# Mutating a minibinder against a *Nitratireductor pacificus* regulatory protein

The target was a two-component system regulatory protein from *Nitratireductor pacificus*.

Target sequence: MVSDHSAQQAACTADLGQVLVVAASPINRIVLSRIAERAYLKASAMEPGEAGRTLAAAAARDRSPGLVIVDMDAALGNAGSLIDLLSALRSASPRRLPLVIGVVSSCETATLPALQFDATVVRPVTPETLQPVIERLIAGARG

Starting binder sequence: QSSFFVEILEILVDYFLFNPSLSKEKKDELKSEVKKLAKDNGFSEFDFIDKGKEVDFLKKKDGKKISITFNSPEEFSEKFIEKFEQ

All structures and binding outcomes described here were computed rather than measured.

## Trial 1: E7W + K26A

Binder E7, in helix 1, lay against target R34 and formed a salt bridge with it, while binder K26, in helix 2, grazed target P26. With E7W + K26A, predicted affinity fell sharply from that of the starting design, which remained the running best. No reliable pose emerged. Tryptophan cannot replace the charge pairing, a plausible cause, although K26A may have contributed.

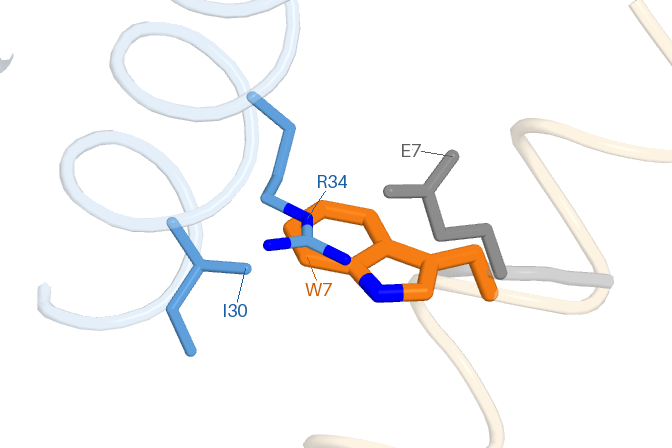
E7W overlaid on the earlier pose near target I30 and R34, with the old side chain gray, the new one orange and target residues blue. Here and below, any dashes link polar atoms that lie close in one sampled model; a bond that most other predictions lack is treated as absent in the text.

## Trial 2: V34S

Binder V34, in helix 2, rested against target I27. V34S was predicted to weaken binding. The serine hardly reached I27, and although binder L12 and E33 now met that residue, binder Y15 left target P26. A small polar side chain probably covered the isoleucine less well than valine had.

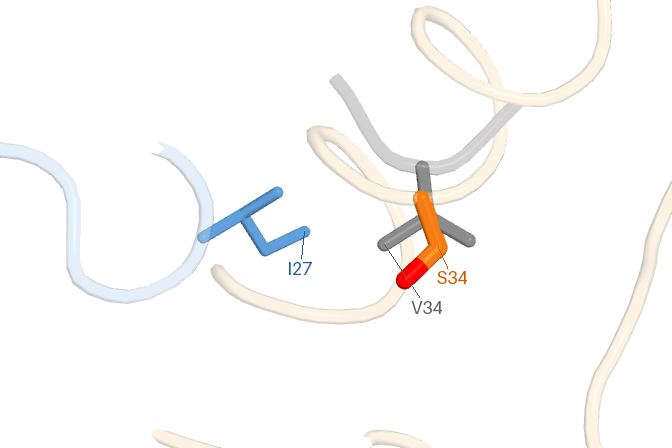
V34S beside target I27.

## Trial 3: E10K + E33S + K51D

Binder E33, in helix 2, hydrogen-bonded to target S25; E10 (helix 1) and K51 (a loop) had no lasting target contacts. The triple mutant was expected to be a much weaker binder. Its placement was uncertain, and the effect of shortening E33 could not be separated from the two charge reversals.

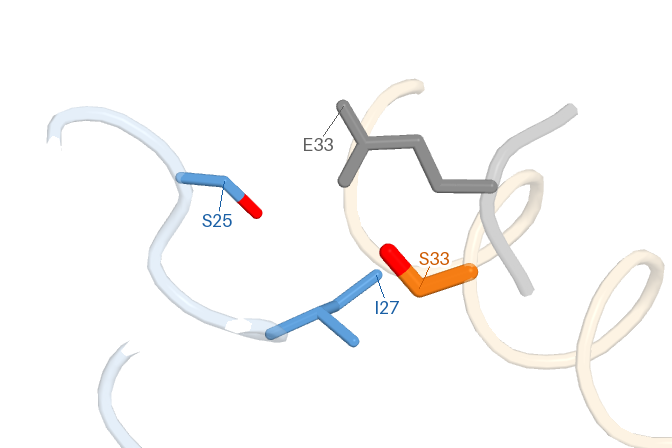
E33S overlaid on the earlier pose near target S25 and I27.

## Trial 4: S21K + E33S

E33S again replaced the hydrogen-bond partner of target S25, now alongside a mutation at binder S21, a loop residue outside the interface. Predicted affinity dropped steeply. The binder had no dependable pose, and the repetition cast suspicion on E33S without isolating it.

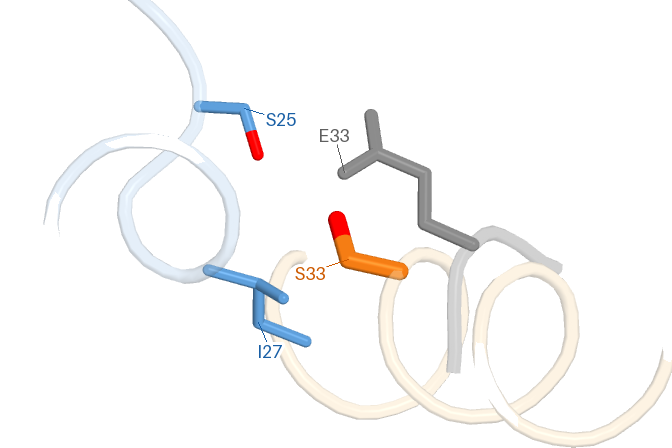
E33S near target S25 and I27.

## Trial 5: F18N + V34S

Binder F18, in helix 1, made no steady target contact, whereas V34 leaned on target I27. The pair was predicted to weaken binding. N18 stayed outside the interface and S34 only brushed I27. Binder I8, L12 and E29 gained contacts with target I30, I27 and P26, respectively, but binder Y15 again lost P26. The resemblance to trial 2 suggested that V34S was largely responsible.

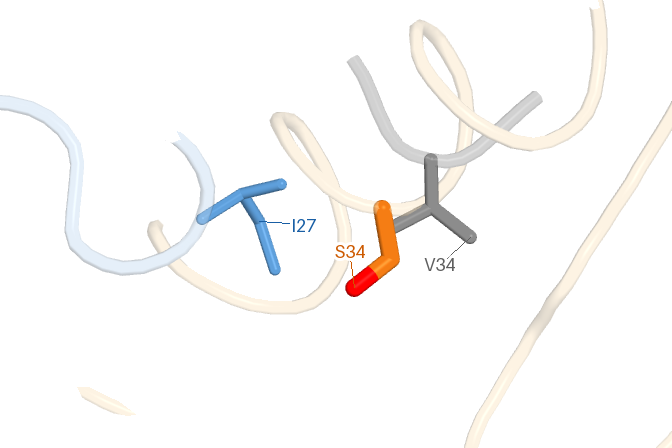
V34S next to target I27.

## Trial 6: Y15V + F16V + E33Y

Binder Y15 and F16, in helix 1, covered target P26 and I27, respectively, and E33 bonded to target S25. Replacing all three lowered predicted affinity greatly. No convincing complex formed. Losing two aromatic rings while adding one at position 33 may have disturbed the fit around I27.

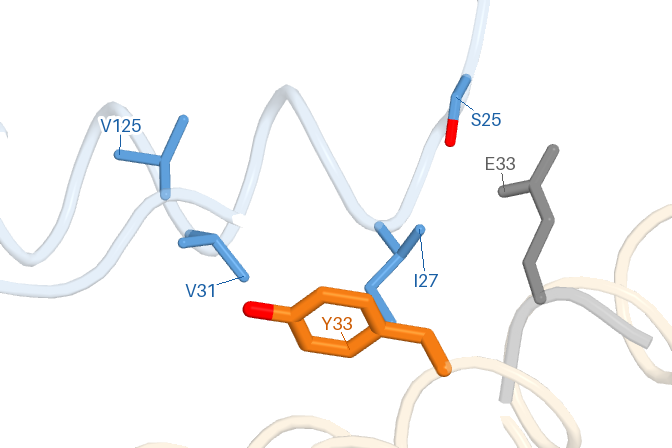
E33Y with target S25, I27, V31 and V125.

## Trial 7: F4Y + I8A + E33Q

In helix 1, binder F4 nestled among target V31, R34, I35, R38 and P127, and I8 touched target V31 and R34; E33 bonded to target S25. This variant was expected to be a far weaker binder. It could not be placed reliably. Alanine removed nonpolar bulk and tyrosine brought a hydroxyl to a largely hydrophobic site, so either could have hurt, as could E33Q.

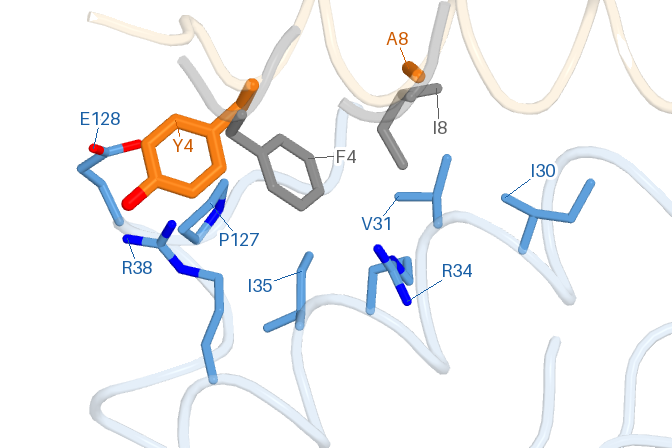
F4Y and I8A overlaid on the earlier pose near target V31, R34, I35, R38 and P127.

## Trial 8: E25S + E33S

Binder E25, in helix 2, had no persistent target contact and was mutated together with E33, the partner of target S25. A large fall in predicted affinity followed, again without a trustworthy pose. With its companions so far, S33 apparently could not make up for the lost glutamate.

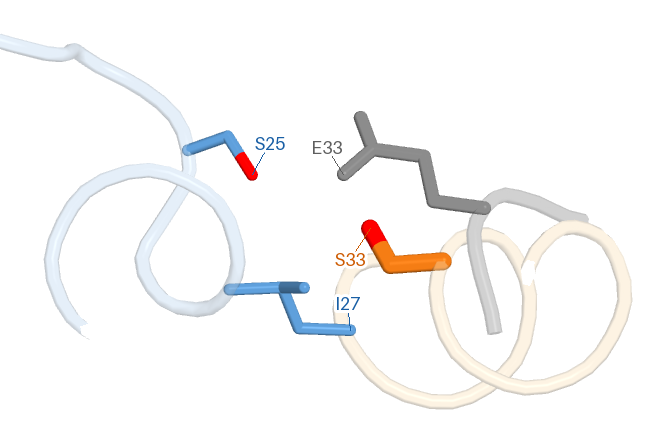
E33S beside target S25 and I27.

## Trial 9: E33S + V34S + L37Y

Along binder helix 2, E33 bonded to target S25, V34 touched target I27, and L37 made no steady contact. Predicted affinity rose with the three mutations, and all were carried into a new running best.

Y37 lay across target I27 and V31. S33 nestled against I27 and hydrogen-bonded to its backbone, while S34 skimmed it. Binder Y15 left target P26, L12 gained target I27, and E29 reached P26, close to the like-charged target E47. Both serines had appeared in poorer variants, so the tyrosine's added coverage may have made them useful, but L37Y was not tested alone.

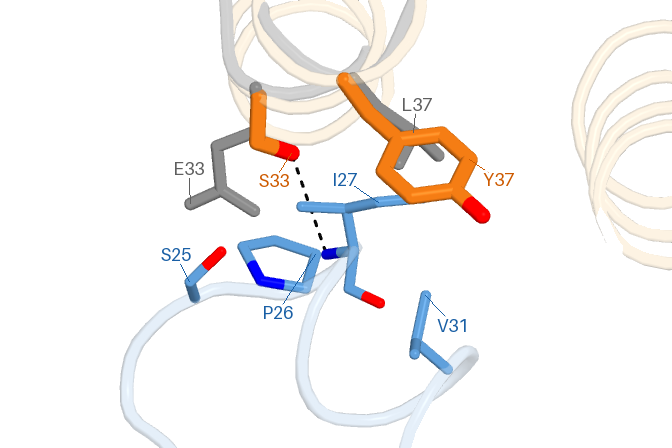
E33S and L37Y near target S25, P26, I27 and V31, with the old binder overlaid on the new pose.

## Trial 10: Y15Q

In the running best, binder Y15 rested on target I30. Y15Q was predicted to strengthen binding and was kept. Glutamine made no steady target contact, so the contacts did not explain the gain, though the ring was evidently dispensable.

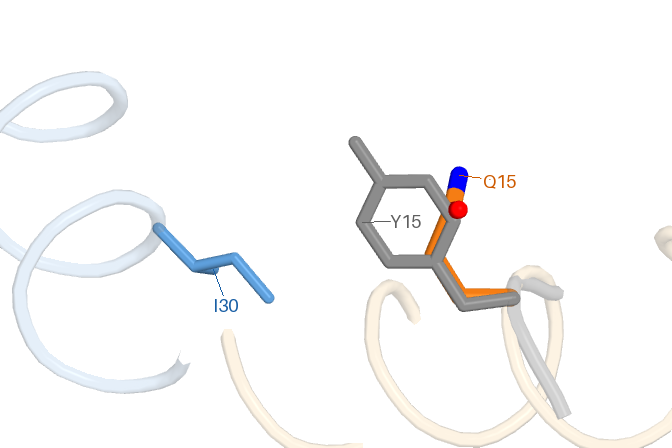
Y15Q near target I30.

## Trial 11: F4H + E7F + L12F

Binder F4 occupied its site around target V31, I35 and P127, E7 formed salt bridges with target R34 and R38, and L12 touched target I27. Together, these helix 1 mutations reduced predicted affinity drastically. The pose became unreliable. A more polar ring at position 4, lost charge at 7 and crowding at 12 were all possible causes.

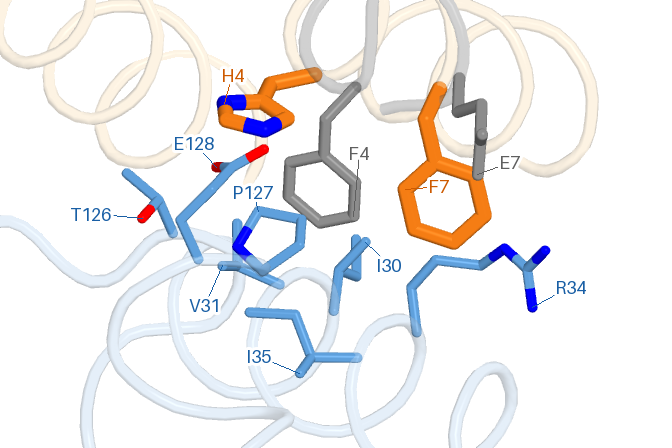
F4H and E7F overlaid on the earlier pose near target V31, R34, I35 and P127.

## Trial 12: F4S

Here binder F4, which contacted target V31, R34, I35, R38 and P127, was mutated alone. F4S was expected to be a much weaker binder. No credible pose remained, implying that the phenyl ring anchored helix 1 on nonpolar surface that serine could not cover.

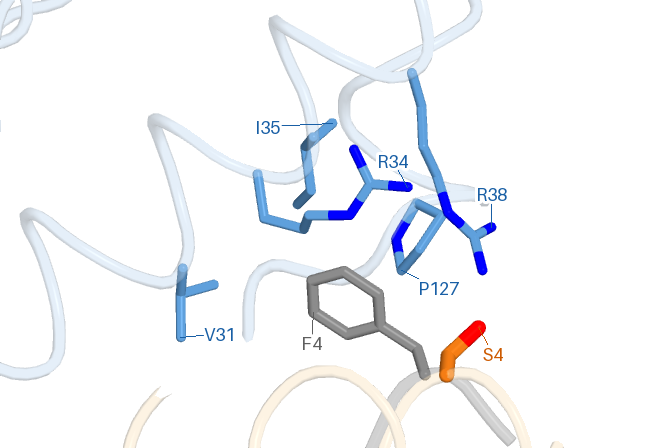
F4S overlaid on the earlier pose among target V31, R34, I35, R38 and P127.

## Trial 13: L12V + E29K

Binder L12 touched target I27, while E29, in helix 2, lay against target P26 and near the negative charge of target E47. The double mutation raised predicted affinity and became the running best. K29 formed a salt bridge with E47, and V12 only grazed target I27 and I30. Turning repulsion into attraction was the likeliest explanation, although a contribution from L12V could not be excluded.

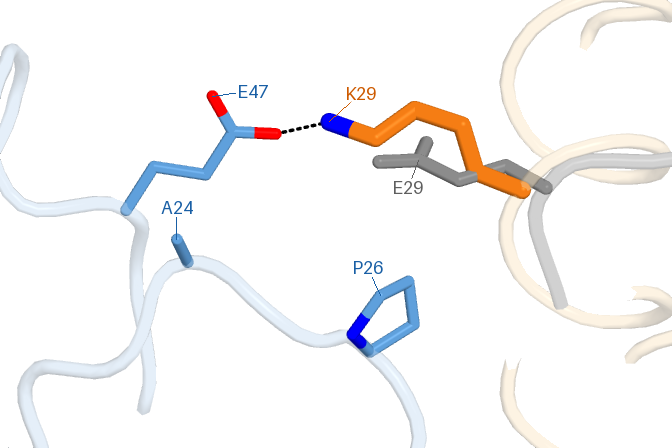
E29K with target A24, P26 and E47.

## Trial 14: I49S + T69N

Neither binder I49, in a loop, nor T69, in strand 3, held a target contact. Predicted affinity was essentially unchanged, and the pair was not kept. Both replacements also stayed outside the interface, which probably explained their neutrality.

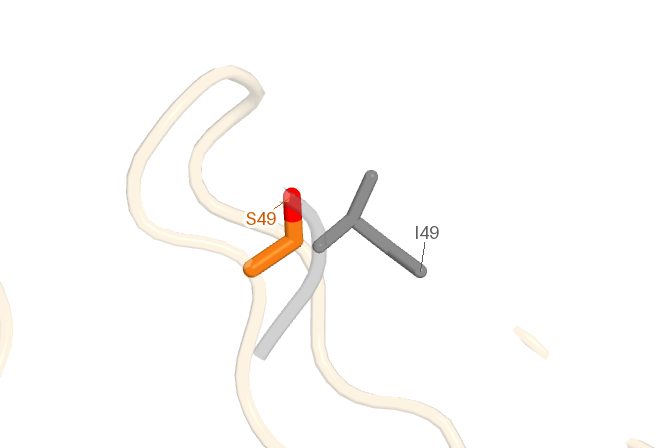
I49S, with no target residue close enough to draw.

## Trial 15: F18N + S21D

Binder F18 and the nearby loop residue S21 both lay outside the interface. Mutating them was predicted to weaken binding severely. Neither replacement engaged the target, yet the pose shifted. Binder F16 gained target P26 and I30, and binder D47 met target P124. Lost were the bridge from binder E7 to target R38, the contact of binder L30 with target P26, and the bond from binder S33 to target I27. The effect was presumably indirect, perhaps through the turn between the helices.

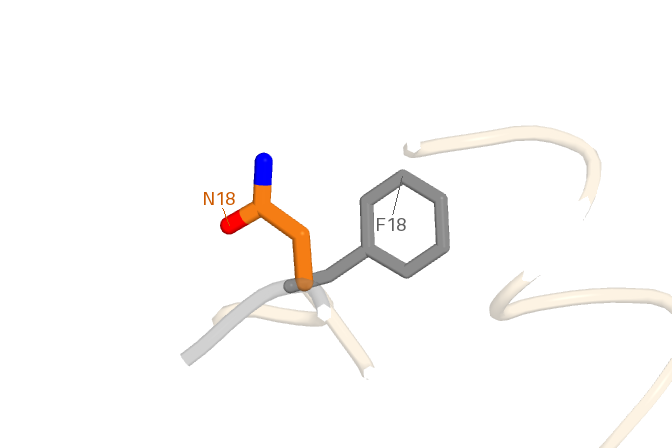
F18N, with the old binder overlaid on the new pose and no target residue close enough to draw.

## Trial 16: I8L + V12L + S33L

Binder I8 contacted target I30, V31 and R34, V12 brushed target I27 and I30, and S33 bonded to the I27 backbone. Predicted affinity fell markedly with three leucines, and no dependable pose was found. Because L12 had been tolerated earlier, the altered branching at position 8 or the lost hydroxyl and added bulk at 33 seemed likelier causes.

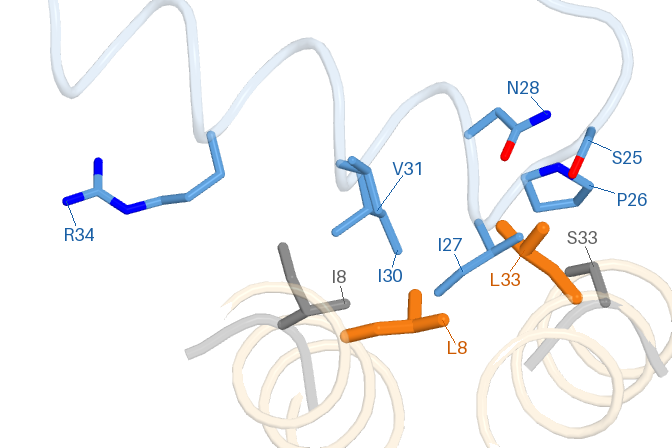
I8L and S33L overlaid on the earlier pose near target S25, I27, I30, V31 and R34.

## Trial 17: F4E + Q15F + Y37E

Binder F4 sat against target V31, R34, I35 and P127, Q15 now grazed target I30, and Y37 covered target I27 and V31. The variant was expected to be a far weaker binder. Its placement was uncertain, probably because carboxylates replaced two rings on hydrophobic surface, though Q15F may also have mattered.

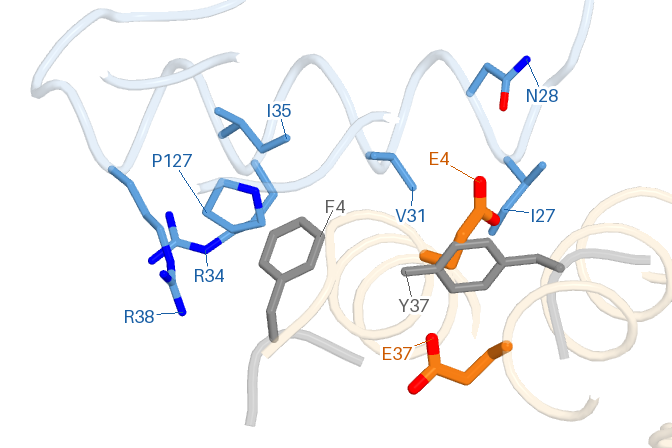
F4E and Y37E overlaid on the earlier pose near target I27, V31, R34, I35 and P127.

## Trial 18: K36E

Binder K36, in helix 2, had no lasting target contact. Reversing its charge left predicted affinity about level, and the running best stood. E36 likewise found no partner, suggesting that charge mattered little here.

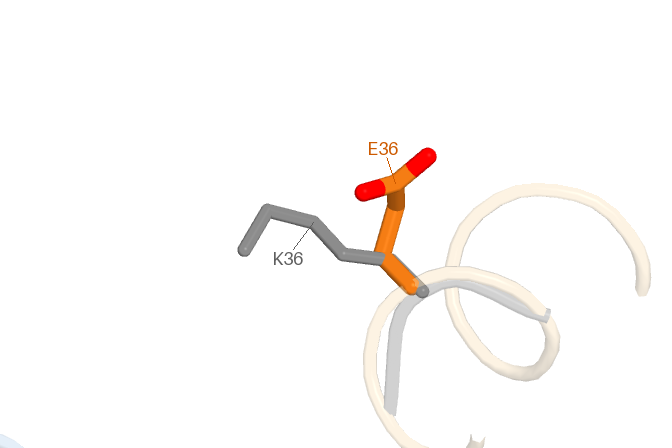
K36E, with no target residue near enough to show.

## The final design and what the target favored

The best design overall came from trial 13 and carried L12V + Y15Q + E29K + E33S + V34S + L37Y. It had a confidently modelled interface and was expected to be a much stronger binder than the starting design.

Final binder sequence: QSSFFVEILEIVVDQFLFNPSLSKEKKDKLKSSSKKYAKDNGFSEFDFIDKGKEVDFLKKKDGKKISITFNSPEEFSEKFIEKFEQ

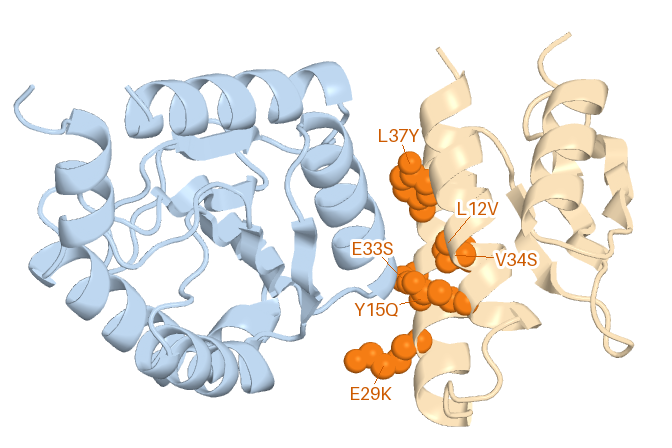
The final complex, with the target pale blue, the binder pale orange and side chains differing from the start as orange spheres.

The predictions favored hydrophobic coverage of the target's helical surface, flanked by complementary charges. On binder helix 1, this meant a large nonpolar ring, F4, against target V31, R34, I35 and P127, branched I8 and I11 over target I30 and R34, and acidic E7 pairing with target R34 and R38. On helix 2, it meant basic K29 facing target E47, nonpolar L30 on target P26, aromatic Y37 across target I27 and V31, and small S33 bonding to the I27 backbone. Serines at binder positions 33 and 34 were favored only in combination with Y37.

The predictions argued against a small or polar residue at binder position 4 and tyrosine at 15. Less directly, they disfavored losing the acid at 7, placing one at 29 or 37, and adding bulk at 33. Even outside the interface, mutating binder F18 and S21 together was predicted to be costly.